Designing a minibinder against an AraC family ligand binding domain

An arginine stood out among the largely hydrophobic side chains of the site, which lay on an AraC family ligand binding domain-containing protein from an unclassified Citrobacter. A binder of 70 residues met this site with two helices. All structures and effects on binding described here were computed, and none was measured.

Target sequence: MRILRDSDFFLSEQHALCLFSMNHQLMEDVHGHDFDEIVIVRNGSGFHIINDAVRFICQGDFFLVTTNDTHSYISTNNLSVINVLVRKVRNFHFLQSIDTLAGLMLRKTSSAE

Starting binder: SDEAREEFIAFLEELLEAAEEQYDEVEAEEKDGDPSEEEQEYLRRIIEQNSRMIDLLEEALRILREVRRR

Structure prediction before any mutation:
Amino acid sequence: MRILRDSDFFLSEQHALCLFSMNHQLMEDVHGHDFDEIVIVRNGSGFHIINDAVRFICQGDFFLVTTNDTHSYISTNNLSVINVLVRKVRNFHFLQSIDTLAGLMLRKTSSAE
Amino acid sequence: SDEAREEFIAFLEELLEAAEEQYDEVEAEEKDGDPSEEEQEYLRRIIEQNSRMIDLLEEALRILREVRRR
């Protein structure tokens, strides 16, 4: 399994954030990262697999992929996404906000659907 | 969920504010800092990347705010 490295994406040590869009997100093999990633679906649809959990995704959906997660995309249909990459090793005041967001996006004991 | 969406919107708003502040700092350093030729090229690349990042943050916020109505 491949681990994507922050050194391949971030321009400098001064940047804690890196954003880019994928106009045609194709199917990707299972991979992880040494940084956190938040994905926003801009257009299209597909299936996102994170740690063996499959979810249908479409415009306006968003999800968090932490350094502890692996994920892939399958059966995409004109999928366009915005990727928000957050460097885990920097000590920024908004890192507490990421932990709070992760808790809201993850389920522990029950689903509220 | 609505709570997660609102928290994410607030998070992106904080990121946008931070990105705009950083853009202003780097732009000032390029103009006033007396950088070498190599440093000047590096600073220009950072400025370009920050500008693109700001644009994408604004688009992400528009998408999340629009879909919130559904």
């Amino acid at each position: 399994m491949r681990i994507l490295r922050d050194s391949d994406f971030f321009l400098s040590e001064q940047h804690a954030l890196c954003l880019f869009s994928m106009n045609h997100q194709l199917m990707e093999d299972v991979h992880g990262h040494d940084f956190d990633e938040i994905v926003i679906v801009r257009n299209g649809s597909g299936f996102h697999i994170i740690n063996d959990a499959v979810r249908f995704i479409c415009q306006g959906d968003f999800f968090l992929v932490t350094t502890n997660d692996t994920h892939s995309y399958i059966s995409t249909n004109n999928l366009s996404v915005i990727n928000v990459l957050v460097r885990k090793v920097r000590n920024f005041h908004f890192l507490q906000s990421i932990d709070t967001l992760a808790g809201l996006m993850l389920r522990k004991t029950s689903s509220a659907e | 969920s609505d709570e997660a969406r609102e928290e994410f919107i607030a998070f992106l708003e904080e990121l946008l504010e931070a990105a705009e502040e950083q853009y202003d700092e780097v732009e000032a350093e390029e103009k006033d800092g007396d950088p070498s030729e190599e440093e000047q090229e590096y600073l220009r690349r950072i400025i370009e990347q920050n500008s693109r990042m700001i644009d994408l943050l604004e688009e992400a916020l528009r998408i999340l705010r629009e879909v919130r109505r559904r």

Every substitution was made in the binder, and contact partners belong to the target unless stated otherwise. Each step was compared with the working design, the best one so far.

The first step put glutamine in place of Ala4, leucine in place of Phe8 and tyrosine in place of Arg45. Ala4 had touched the target's Phe62 and Leu104, Phe8 its Ile38, Ile40, Phe62 and Leu101, and Arg45 had grazed its Leu11. The calculation had no preference, so nothing was kept. Gln4 hydrogen-bonded to the Met105 backbone and Tyr45 lay against Leu11, but Leu8 lost Ile40, so gains and losses may have cancelled.

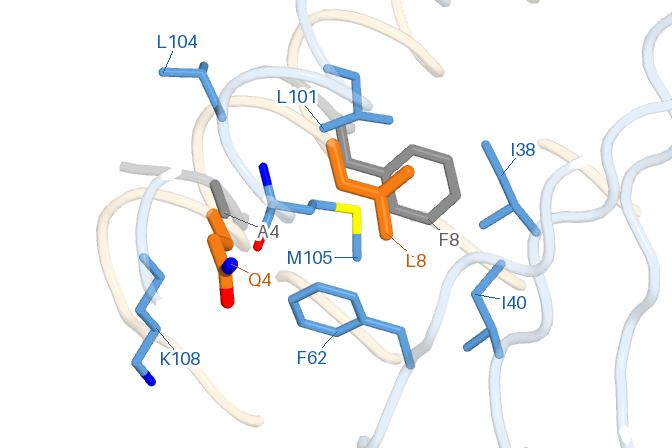
Leucine for Phe8 and glutamine for Ala4 near the target's Ile38, Phe62 and Met105, with old side chains gray, new ones orange and target residues blue. Throughout, dashed lines are the polar contacts of just the one model drawn; only those that persist from model to model count as bonds in the text.

Next came valine in place of Phe11, valine in place of Met53 and histidine in place of Val67. Phe11 had nestled among the target's Ile38, Phe94, Ile98 and Leu101, Met53 had covered Leu17 and Leu19, and Val67 had brushed Gln59 and Gly60. The set was disfavored by the calculation and dropped. Val11 reached only Ser97 and Ile98, and Val53 hardly met Leu19. Lost hydrophobic packing probably outweighed a hydrogen bond from His67 to the Gln59 backbone.

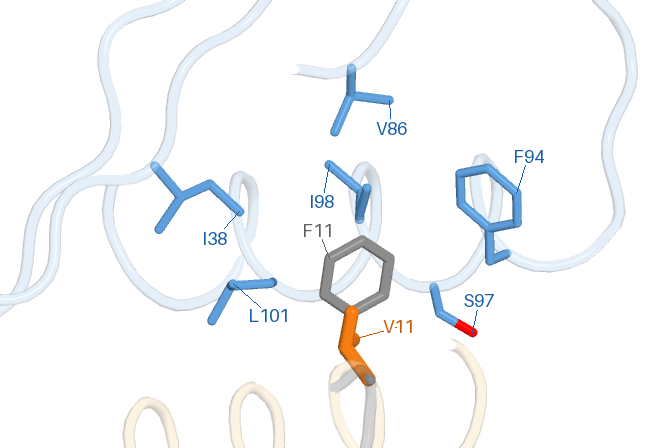
Valine for Phe11 near the target's Ile38, Phe94, Ile98 and Leu101.

Isoleucine in place of Ala4, beside the target's Phe62 and Leu104, was then paired with alanine in place of Val67, which skimmed Gln59 and Gly60. The calculation was indifferent, and the working design stood. Ile4 reached Met105 and Lys108 but gave up Leu104, apparently an even exchange.

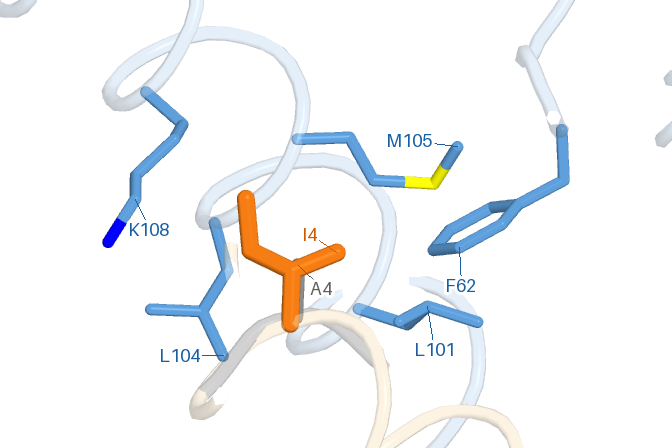
Isoleucine for Ala4 near the target's Phe62, Met105 and Lys108.

The fourth step put tyrosine in place of Arg5, which had leaned on the target's Phe62 and hydrogen-bonded to its Gly60 backbone. The calculation favored this substitution, and it entered the working design. Tyr5 kept Phe62 without the hydrogen bond, while the binder's Glu14 gained a bond to Ser97. An aromatic ring may suit the phenylalanine better than a flexible, charged chain does.

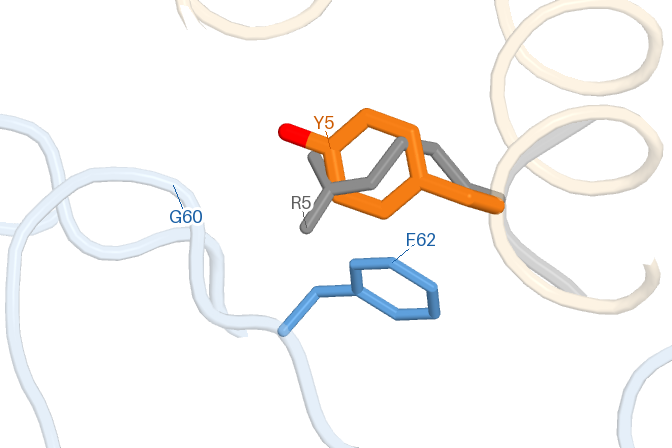
Tyrosine for Arg5 beside the target's Gly60 and Phe62.

Lysine in place of Arg45, now resting on the target's Leu11, was neither favored nor disfavored and was set aside. Lysine kept the charge and only grazed Leu11, suggesting that this contact mattered little.

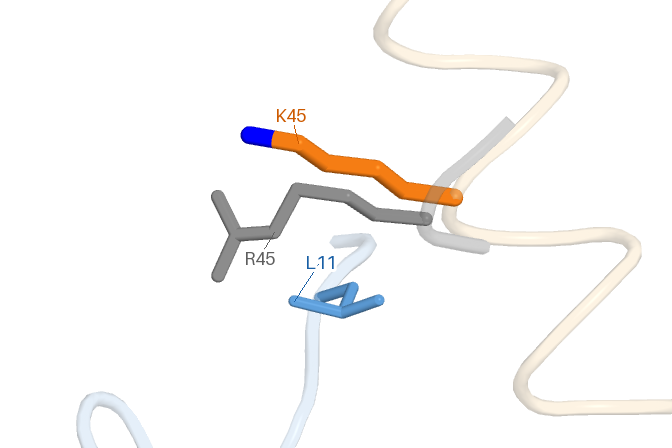
Lysine for Arg45 beside the target's Leu11.

Tyrosine in place of Ser1, which lay just within reach of the target's Lys108, was disfavored by the calculation and discarded. Tyr1 found no lasting partner, and so small a change in contacts does not explain the result.

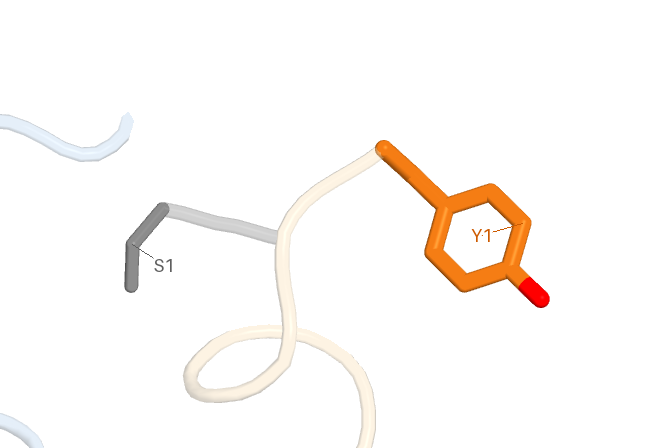
Tyrosine for Ser1, with the old binder laid onto the new pose and no target residue near enough to draw.

The seventh step combined lysine in place of Glu14, aspartate in place of Glu25 and tyrosine in place of Glu59. Glu14 had bonded to the target's Ser97, Glu25 had no regular partner, and Glu59 had formed a salt bridge with Arg42. The calculation strongly disfavored the combination, which was dropped. Lys14 still bonded to Ser97, and Tyr59 hydrogen-bonded to Arg42 without pairing its charge. The lost salt bridge, the bulky ring or the charge reversal at position 14 could each have contributed.

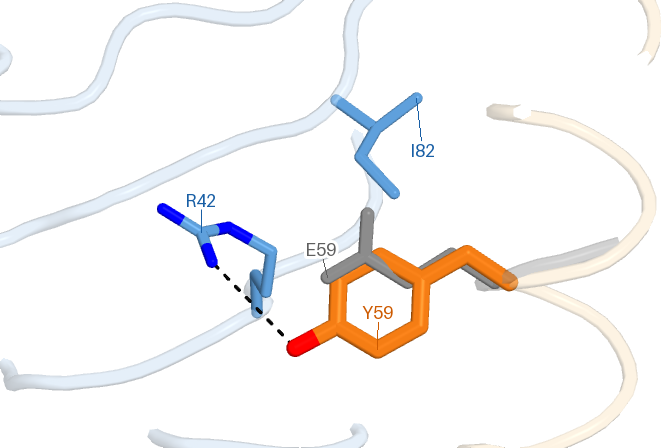
Tyrosine for Glu59 near the target's Arg42 and Ile82.

Leucine was then tried in place of Ala60, which lightly touched the target's Ile40 and Ile82. It was heavily disfavored and was not kept. Leu60 pressed on both isoleucines, but the binder's Tyr5, Leu56 and Glu59 lost packing against Phe62, Ile82 and Arg42, respectively. The larger side chain probably acted as a wedge, displacing its neighbors.

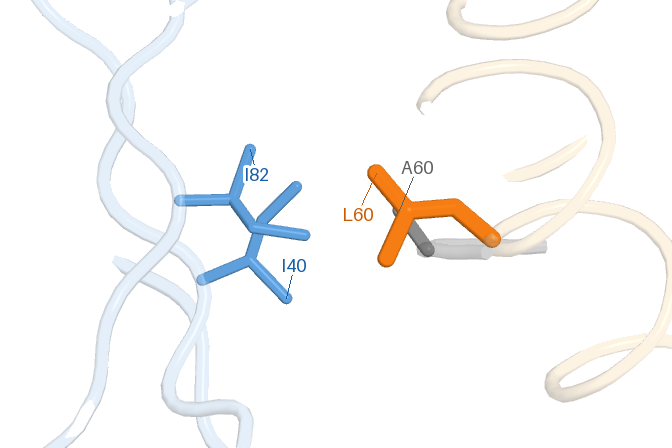
Leucine for Ala60 against the target's Ile40 and Ile82.

The ninth step put asparagine in place of Glu7, phenylalanine in place of Leu56 and valine in place of Leu64. Glu7 had touched the target's Leu104, Leu56 its Leu19, Phe20 and Ile82, and Leu64 its Gly60. The calculation disfavored the trio, leaving the working design unchanged. Asn7 retained Leu104, Phe56 traded Ile82 for Ser21, and Val64 only brushed Ile40. Asparagine and valine form helices less readily than the residues they replaced, which may have contributed.

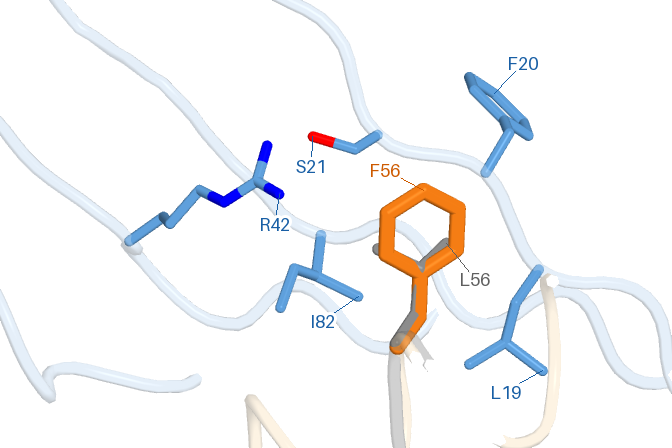
Phenylalanine for Leu56 near the target's Leu19, Phe20, Ser21 and Ile82.

Leucine in place of Gln22, valine in place of Leu57 and histidine in place of Ile63 followed. The old residues had rested on the target's His15, Leu19 and Arg42, respectively. This set was strongly disfavored and abandoned. The binder could no longer be placed reliably on the target, so no contacts could be read to explain the loss.

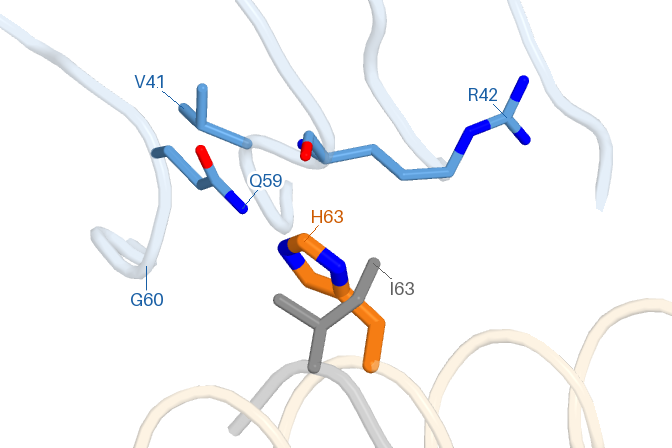
Histidine for Ile63 near the target's Arg42, Gln59 and Gly60.

The eleventh step put histidine in place of Ala18, which had touched the target's Phe94. It was favored by the calculation and carried forward. His18 lay against both Phe92 and Phe94, so its ring probably covered aromatic loop surface that a methyl group could not reach.

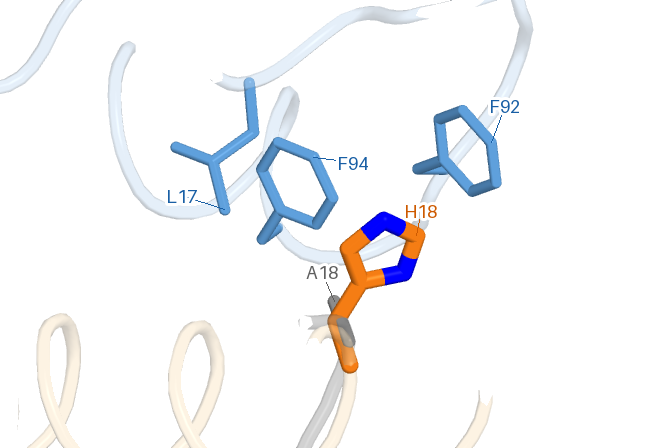
Histidine for Ala18 near the target's Leu17, Phe92 and Phe94.

On the binder's second helix came serine in place of Ile46, phenylalanine in place of Gln49 and asparagine in place of Met53. Ile46 had touched the target's His15, Gln49 its Leu11, and Met53 its Leu17, Cys18 and Leu19. The calculation favored the set, and all three joined the working design. Ser46 made only faint contact, but Phe49 spread over Leu11, His15 and Cys18. Asn53 and the binder's unchanged Arg52 hydrogen-bonded to the Leu19 backbone. Broader packing and polar partners for that strand plausibly helped, though no substitution was tested alone.

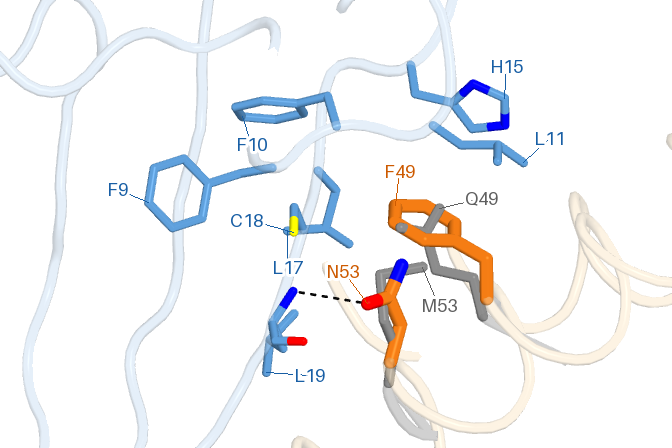
Phenylalanine for Gln49 and asparagine for Met53 near the target's Leu11, His15, Cys18 and Leu19.

Tyrosine in place of Glu30, which had no lasting contact with the target, left the calculation unmoved and was not adopted. The tyrosine also stayed clear of the interface.

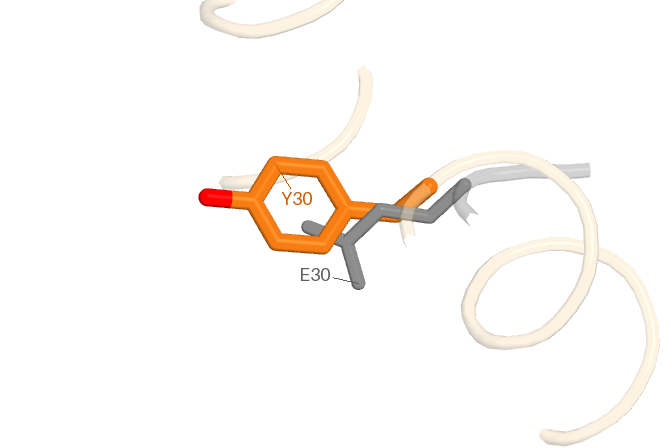
Tyrosine for Glu30, with no target residue near enough to draw.

The fourteenth step put phenylalanine in place of Ala4, by then only grazing the target's Phe62 and Leu104, and aspartate in place of Glu14, bonded to Ser97. Neither version was favored over the other, so the working design stayed. Phe4 covered Phe62, Leu104, Met105 and Lys108, while the shorter Asp14 lost the hydrogen bond, perhaps offsetting the added packing.

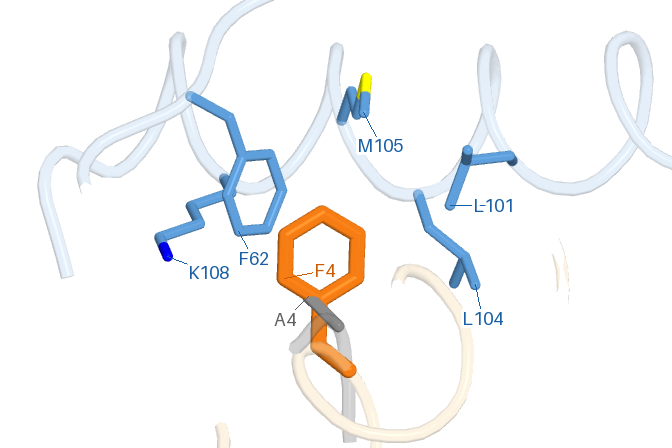
Phenylalanine for Ala4 near the target's Phe62, Leu104, Met105 and Lys108.

Then came aspartate in place of Ser46, phenylalanine in place of Leu56 and glutamine in place of Glu59. Ser46 had skimmed the target's Leu11 and His15, Leu56 had covered Leu19 and Phe20, and Glu59 had paired with Arg42. The calculation rated this about even, and nothing was kept. Asp46 hydrogen-bonded to His15, Phe56 added Ser21, and Gln59 hydrogen-bonded to Arg42. The salt bridge was therefore dispensable here, although the new contacts may have compensated.

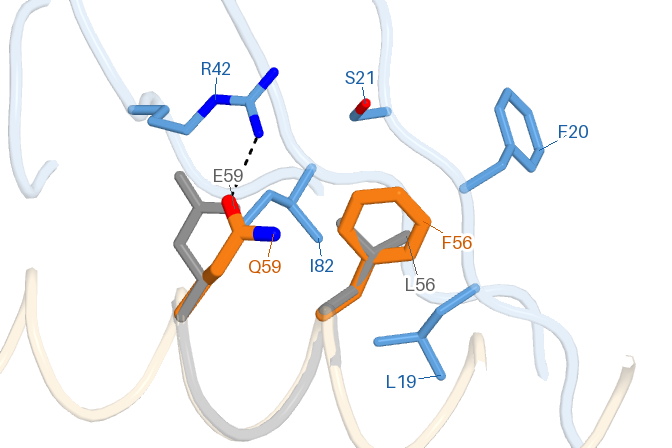
Phenylalanine for Leu56 and glutamine for Glu59 near the target's Leu19, Ser21 and Arg42.

The sixteenth step put arginine in place of Ala4 and leucine in place of Phe8. Ala4 had brushed the target's Phe62 and Leu104, while Phe8 had touched Ile38, Ile40, Phe62 and Leu101. The pair was favored by the calculation and became part of the working design. Arg4 lay along Met105 and Lys108, despite the like charge of the target's nearby Arg55, and Leu8 kept Ile38 and Phe62. The binder's Leu12 gained Val84, and its Glu14 exchanged Ser97 for the Gln96 backbone, suggesting that the first helix had resettled. Leu8 had brought no net gain in the first step, so its partners probably mattered.

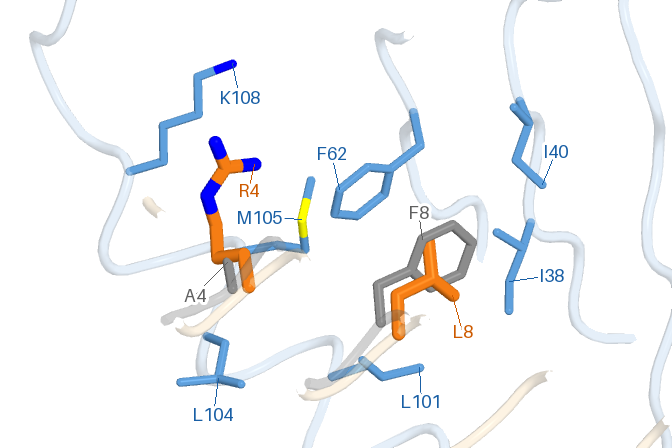
Arginine for Ala4 and leucine for Phe8 near the target's Ile38, Phe62, Met105 and Lys108.

Another step put glutamine in place of Arg4, glycine in place of Glu14 and glutamine in place of Arg70. Arg4 had rested on the target's Met105 and Lys108, Glu14 had bonded to the Leu95 and Gln96 backbone, and Arg70 to the target's Gln59. The calculation disfavored these changes, and they were dropped. Gln4 made only slight contact, and the other two had no stable partner. The lost contacts probably all counted, and glycine may also have loosened the helix.

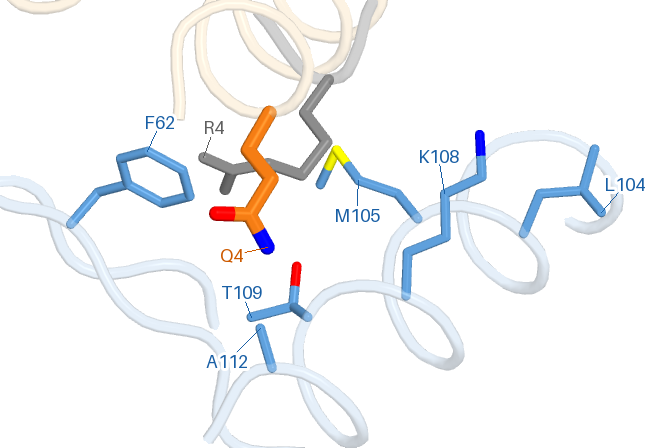
Glutamine for Arg4 near the target's Phe62, Met105 and Lys108.

The best design overall came from the sixteenth step and carried Arg4, Tyr5, Leu8, His18, Ser46, Phe49 and Asn53. The calculation favored it far above the start and predicted its interface with confidence.

Final binder: SDERYEELIAFLEELLEHAEEQYDEVEAEEKDGDPSEEEQEYLRRSIEFNSRNIDLLEEALRILREVRRR

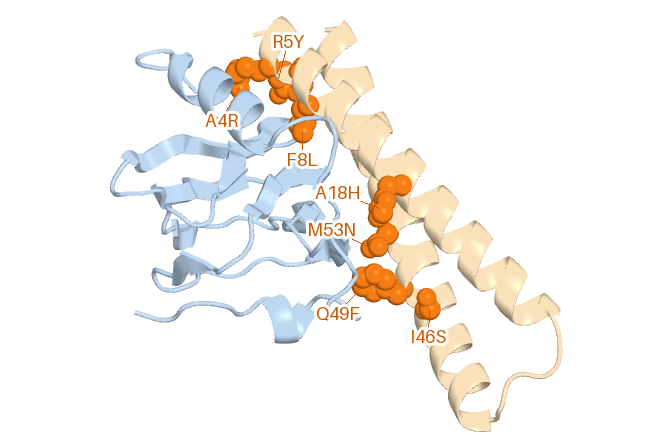
The final complex, with the target pale blue, the binder pale orange and side chains that differ from the start as orange spheres.

For this target, the predictions favored rings at binder positions 5 and 18, against the target's Phe62 and its Phe92 and Phe94. The best design also kept a large hydrophobe at position 11 among Ile38, Ile98 and Leu101, and a glutamate at 14 reaching the loop backbone. Arginine at 4 and leucine at 8 were favored as a pair. On the second helix, the predictions favored phenylalanine at 49 over the target's Leu11 and asparagine at 53 bonded to its Leu19 backbone, together with serine at 46. Leucines at 56 and 57 covered Leu19, and glutamate at 59 met Arg42, with glutamine tolerated in one combination.

The clearest thing to avoid, by these predictions, was bulk at binder position 60, where leucine fared far worse than alanine. Tyrosine at 1 was also disfavored. Valine at 11, 53 or 57, lysine or glycine at 14, tyrosine at 59 and histidine at 63 appeared only in disfavored combinations, so each deserves caution although its own effect was never isolated.